# Fitting a minibinder to a dynamin N-terminal domain-containing protein

The surface this binder covers is made largely of strands and loops, where charged side chains border exposed rings and leucines. It belongs to a dynamin N-terminal domain-containing protein from Gammaproteobacteria.

Target sequence: MQKNLFEVIVVATMSAGKSTVINALIGKELLHSANEATTATITRIHDKDDLPFFSGNAYGYKSELIAEAHNIDAQTLREWNANPKIKMIDLMGDIEALYNDEAELVIYDTPGPNNSQDDNHEALTMGVINDGGYGLILYVLNATQLGVNDDRSLLEKIKEAVGKDPNKEILFLLNKADCLDEEKGERLDQVVIRTKKYLTEVGFNNPIIIPTAANYALVLQKMLNKALLTRSEKAELRIALDRLNTNLIVTSTIETEQKLKILNNIKKIKTEERVKTANGTVTKQRLERALMKSGFGVVNYLLQKRLAVINSPS

Starting binder, 65 residues: LIIPEGLTPEERRRYERFYREAKYFARKKREIKEEALRTGDLEATEAAMAELAAEYAEHWRRVLG

The binder's first helix runs from target Glu68, past Asp50, Leu51 and Pro52, to Lys226. Its second helix covers target Leu228, Phe53 and His70. All structures and outcomes here are computed predictions, not measurements, and real binding may differ. Each mutant is made from the running best, initially the starting binder.

## The first helix and the N-terminal loop

Mutant 1. Briefly, what does Y15E do to binding?

Result: It is predicted to impair it severely. Binder Tyr15 hydrogen-bonds to target Glu68, whereas the mutant has no reliable pose. Glutamate probably removes a donor and sets one negative charge against another.

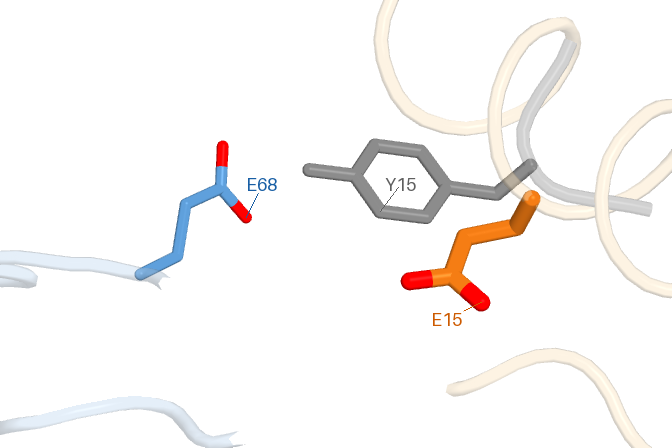
Y15E laid onto the earlier pose, with the old side chain gray, the new one orange and target Glu68 blue. In every panel, a dashed line is a polar contact in that particular model; only those that persist from model to model count as bonds in the text.

Mutant 2. Would A26L bind more weakly than the running best, or more strongly?

Result: More weakly, the prediction says. Binder Ala26 rests against target Asp50 and Pro52. With leucine the binder cannot be placed confidently, suggesting too little room for a branched side chain.

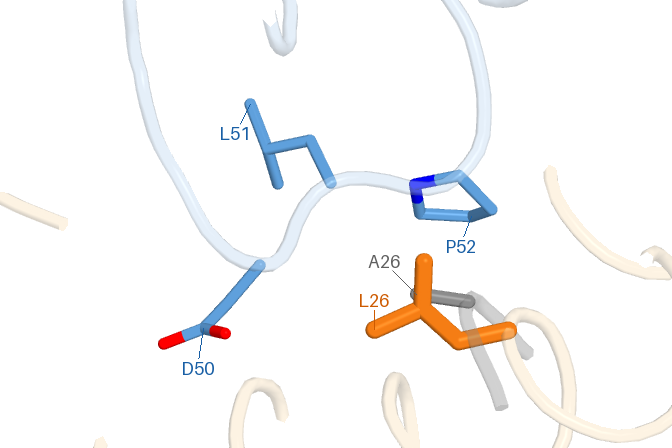
A26L beside target Asp50, Leu51 and Pro52.

Mutant 3. Imagine a binder differing from the running best only by L1F. How would its affinity compare?

Result: Predicted affinity is roughly unchanged, and leucine stays. Binder Leu1, in the N-terminal loop, grazes target Lys48. Phenylalanine lies more fully against it, but binder Lys23 loses contact with target Asp50, perhaps cancelling any benefit.

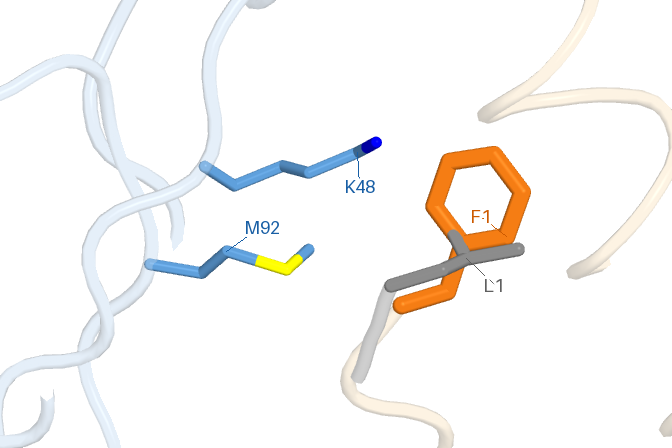
L1F with target Lys48 and Met92.

Mutant 4. Relative to the running best, is the combination I2T, F25V and L37A tighter or looser?

Result: Much looser, as modelled. Binder Ile2 touches target His46 and Met92, Phe25 covers target Pro52, and Leu37 meets target Lys226. The mutant has no dependable pose. All three mutations remove nonpolar surface, a plausible cause, but none can be singled out.

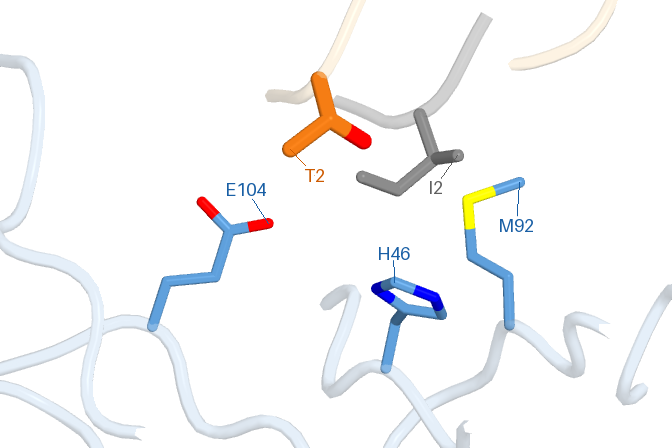
I2T laid onto the earlier pose, with target His46, Met92 and Glu104.

## Both helices along the target's loops

Mutant 5. Do Y15N, F25M and T45Y together reduce binding?

Result: Yes, predicted binding falls sharply. The mutations replace the binder's donor to target Glu68, its ring on target Pro52, and a second-helix threonine that brushes target Leu228. The new placement is uncertain. Shorter reach, altered packing or added bulk could each contribute.

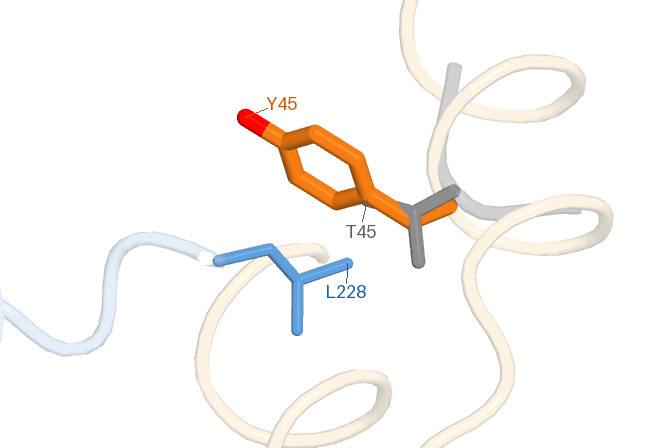
T45Y laid onto the earlier pose, near target Leu228.

Mutant 6. How would you characterise the joint effect of Y15F, K23E and K33E?

Result: Very unfavourable: computed binding suffers greatly, and no trustworthy pose emerges. Binder Tyr15 loses the hydroxyl that bonds to target Glu68. Binder Lys23 lies against target Asp50, while binder Lys33 forms a salt bridge with target Glu96 and a hydrogen bond to the Asn225 backbone. Reversing both charges probably repels these acids, although the three effects cannot be separated.

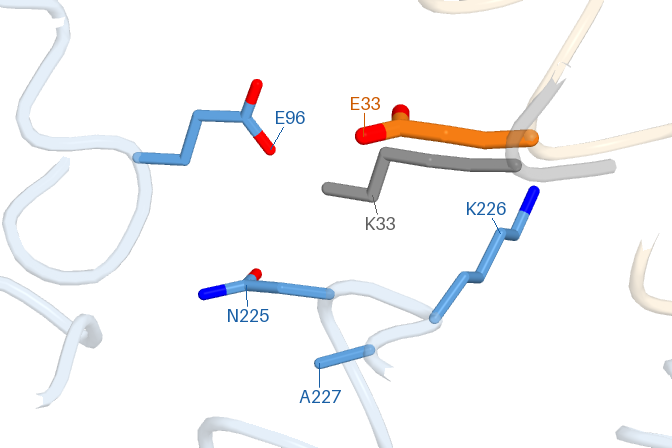
K33E with target Glu96, Asn225, Lys226 and Ala227.

Mutant 7. In short, how does Y15M affect binding?

Result: It impairs predicted binding and leaves the pose unsettled. Methionine cannot reproduce binder Tyr15's hydrogen bond to target Glu68. The penalty is smaller than for glutamate, consistent with losing a bond without adding repulsion.

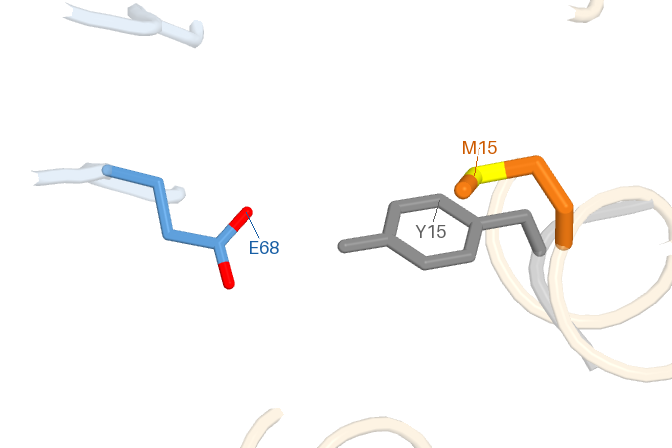
Y15M laid onto the earlier pose, beside target Glu68.

Mutant 8. Would A22L make binding weaker or stronger than the running best?

Result: Weaker is the expectation. Binder Ala22, on the first helix, only skims target Asp50, Leu51 and Pro52. Leucine yields no convincing placement, so that light contact may not signal a cavity it can fill.

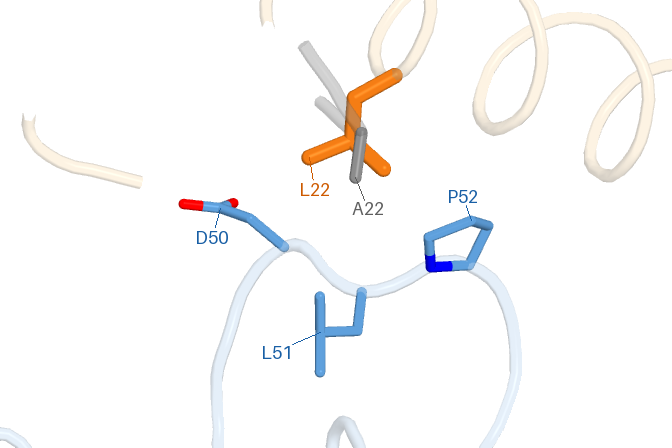
A22L facing target Asp50, Leu51 and Pro52.

Mutant 9. Suppose T45M is the only change. How would affinity compare?

Result: Modelled affinity is lower, so the starting binder remains the running best. Binder Thr45 has only marginal contact with target Leu228, and the mutant's position is unresolved. The contacts do not explain the loss.

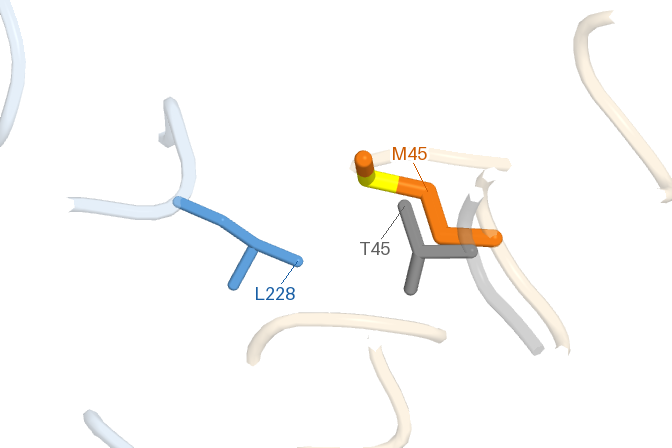
T45M next to target Leu228.

## Around the target's strands

Mutant 10. Is Y15R a tighter or a looser binder than the running best?

Result: Much tighter in the prediction, and it becomes the running best. Binder Arg15 replaces tyrosine's hydrogen bond to target Glu68 with a salt bridge. Binder Pro4, Phe18 and Tyr19 also gain contacts with target Asn57, His70 and Ser55, respectively. The order arginine, tyrosine, methionine, glutamate suggests that Glu68 favours a hydrogen-bond donor, especially a positive one.

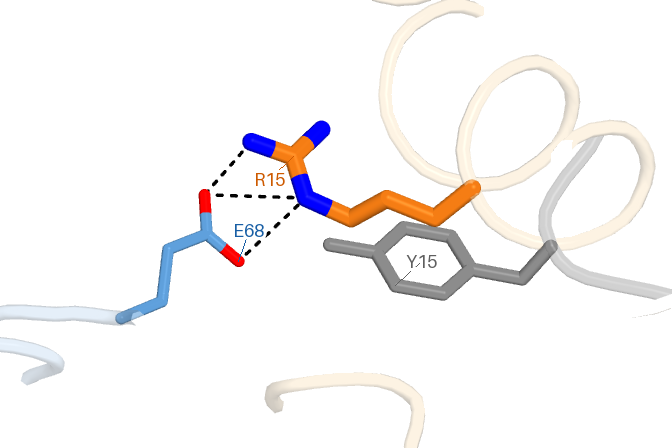
Y15R with target Glu68.

Mutant 11. Does L1M reduce binding?

Result: No, predicted binding holds about level, and the running best is unchanged. Binder Leu1 now brushes target Met92, whereas methionine brushes target Lys48. Trading one glancing contact for another apparently matters little.

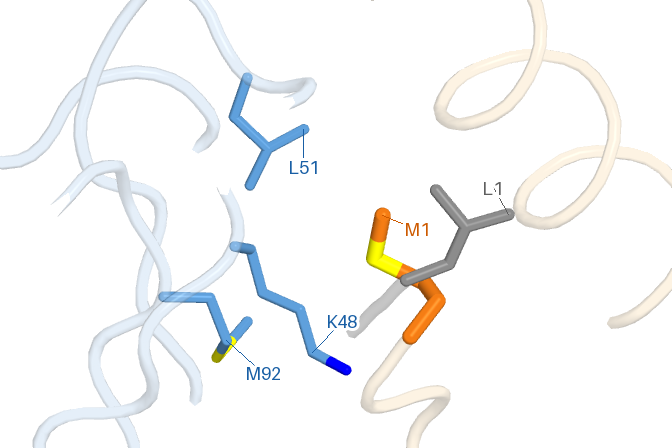
L1M with target Lys48, Leu51 and Met92.

Mutant 12. What is the effect of combining I2V, A22I and F25Y?

Result: Strongly unfavourable for computed binding. Binder Ile2 rests on target Met92, but valine finds no lasting partner. Binder Ile22 meets target Leu51 and Pro52 more fully than alanine does, Tyr25 keeps the contact with target Pro52, and Leu1 gains target Leu51. However, binder Pro4, Phe18 and Tyr19 lose target Asn57, His70 and Leu51, respectively. These losses may outweigh the gains, though no single mutation can be blamed.

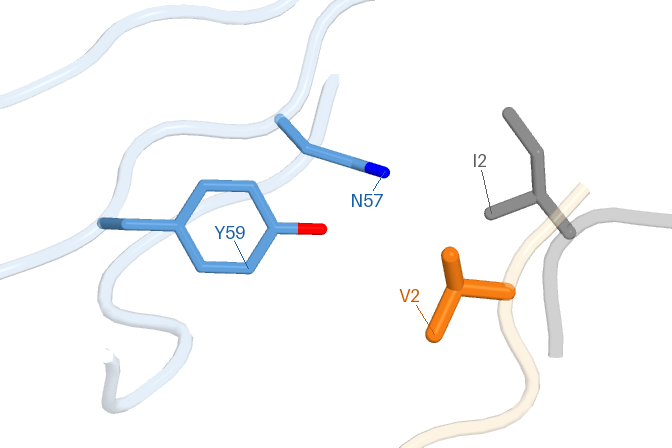
I2V with target Asn57 and Tyr59, the old binder laid onto the new pose.

## The ring patch and the Lys226 loop

Mutant 13. Briefly, what does Y56R do to binding?

Result: It is expected to impair it greatly. Binder Tyr56, on the second helix, nestles against target Pro52, Phe53 and His70. Arginine gives no reliable pose, probably because a flexible, charged chain suits these three rings poorly.

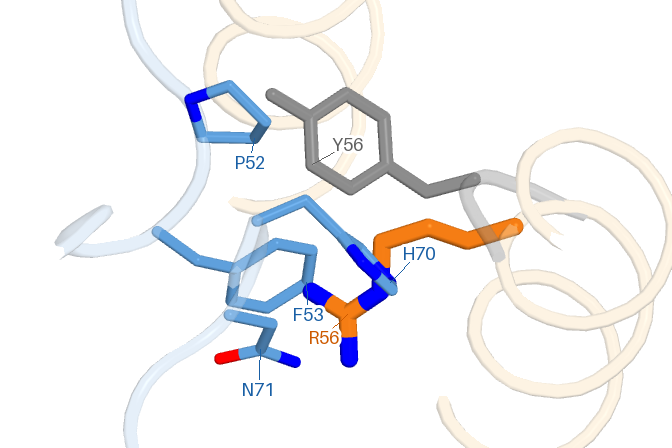
Y56R laid onto the earlier pose, with target Pro52, Phe53, His70 and Asn71.

Mutant 14. Would L37D bind more weakly or more strongly than the running best?

Result: More strongly, as modelled, and L37D is carried forward with Y15R. Binder Leu37 simply leans on target Lys226, whereas aspartate forms salt bridges with both Lys226 and Lys284. That attraction seems to outweigh its contact with the like-charged target Glu273. Binder Lys33 gains a hydrogen bond to target Asn225, and binder Ala36 and Leu42 pick up target Lys226 and Met223, respectively. Binder Lys29 also ceases to sit near target Lys28.

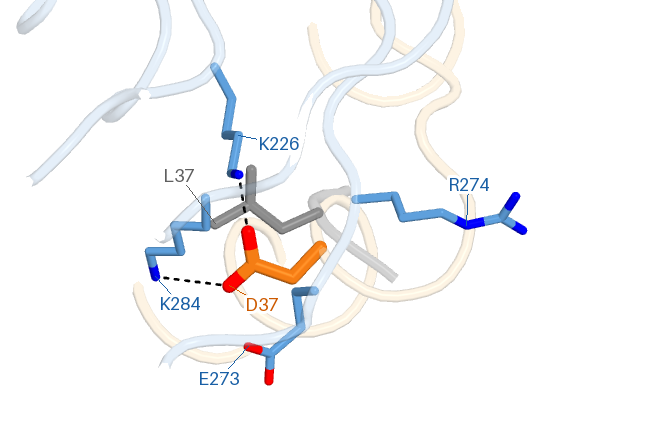
L37D with target Lys226, Glu273, Arg274 and Lys284, the old binder laid onto the new pose.

Mutant 15. Picture the running best with only Y56V added. How would its affinity compare?

Result: Predicted affinity is far lower. Of tyrosine's three target partners, valine keeps Phe53 but loses Pro52 and His70. The pose shifts: binder Ile2 loses target Leu51, Met92 and its backbone hydrogen bond to Asn57, while binder Leu1 and Pro4 meet target Glu7 and Met88. Together with Y56R, this suggests that a broad ring here holds the binder in register.

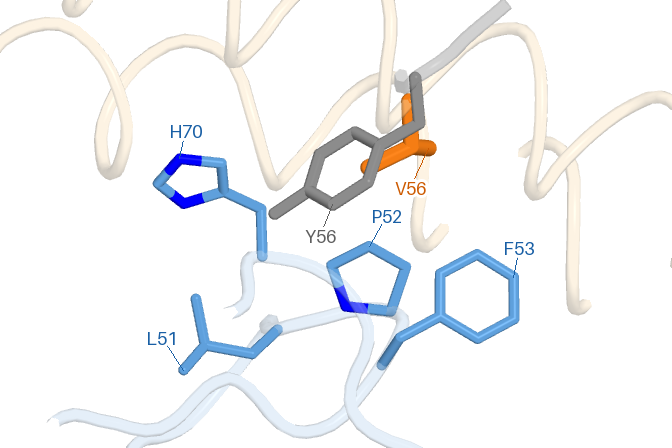
Y56V with target Leu51, Pro52, Phe53 and His70.

Mutant 16. Relative to the running best, is a binder with L1M, K23P and E46Q tighter or looser?

Result: Tighter, by prediction, and all three mutations are kept. Binder Gln46, on the second helix, retains glutamate's contact with target Leu228 and adds a hydrogen bond to the Lys226 backbone, plausibly because an amide can donate one. Binder Pro23 rests on target Asp50 as lysine does, and Met1, like leucine, makes only faint contact. Binder Tyr19 exchanges packing for a hydrogen bond with target Ser55, while binder Leu42 loses target Met223. L1M alone is neutral in mutant 11, which points towards the other two mutations without distinguishing them.

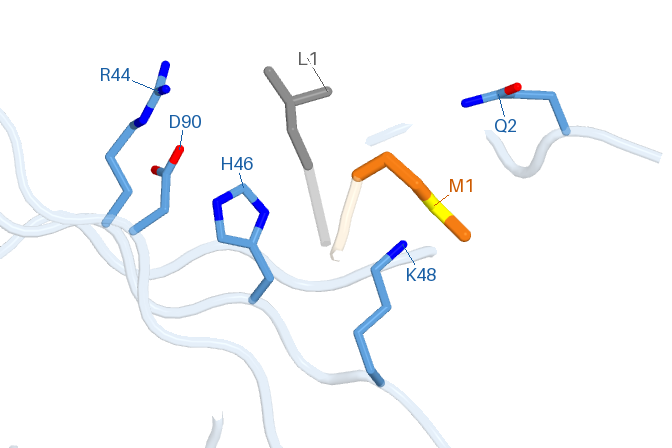
L1M with target Gln2, Arg44, His46, Lys48 and Asp90.

## The whole interface

The overall best is mutant 16, which carries L1M, Y15R, K23P, L37D and E46Q. It has a confidently modelled interface and is predicted to bind far better than the starting binder.

Final sequence: MIIPEGLTPEERRRRERFYREAPYFARKKREIKEEADRTGDLEATQAAMAELAAEYAEHWRRVLG

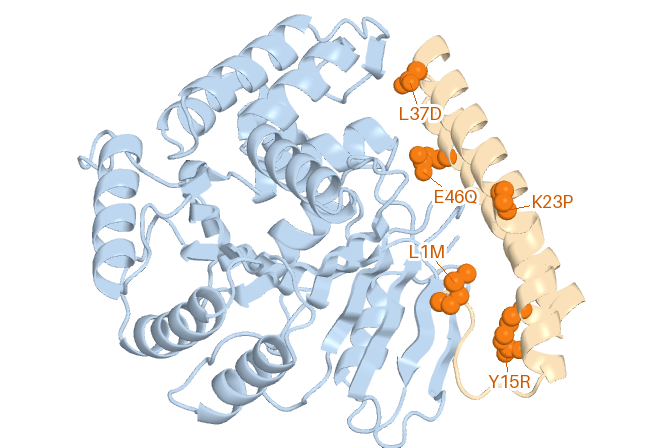
The final complex, with the target pale blue, the binder pale orange and side chains that differ from the start as orange spheres.

The predictions favour matched charges on either side of a closely packed centre. Binder position 15 does best with a positive donor for target Glu68, and position 37 with an acid for target Lys226 and Lys284. Between them, tyrosine at binder position 56 spans target Pro52, Phe53 and His70, while alanines at 22 and 26 fit against the loop from target Asp50 to Pro52.

The favoured design also has binder Ile2 on target Met92, Phe25 on target Pro52, Lys33 paired with target Glu96, and Gln46 bonded to the target backbone, although these positions are varied only in combinations. Binder position 1 tolerates both nonpolar replacements tried.

The predictions argue against an acidic or nonpolar side chain at binder position 15, bulk at 22 or 26, methionine at 45, and trading the ring at 56 for a small or charged side chain.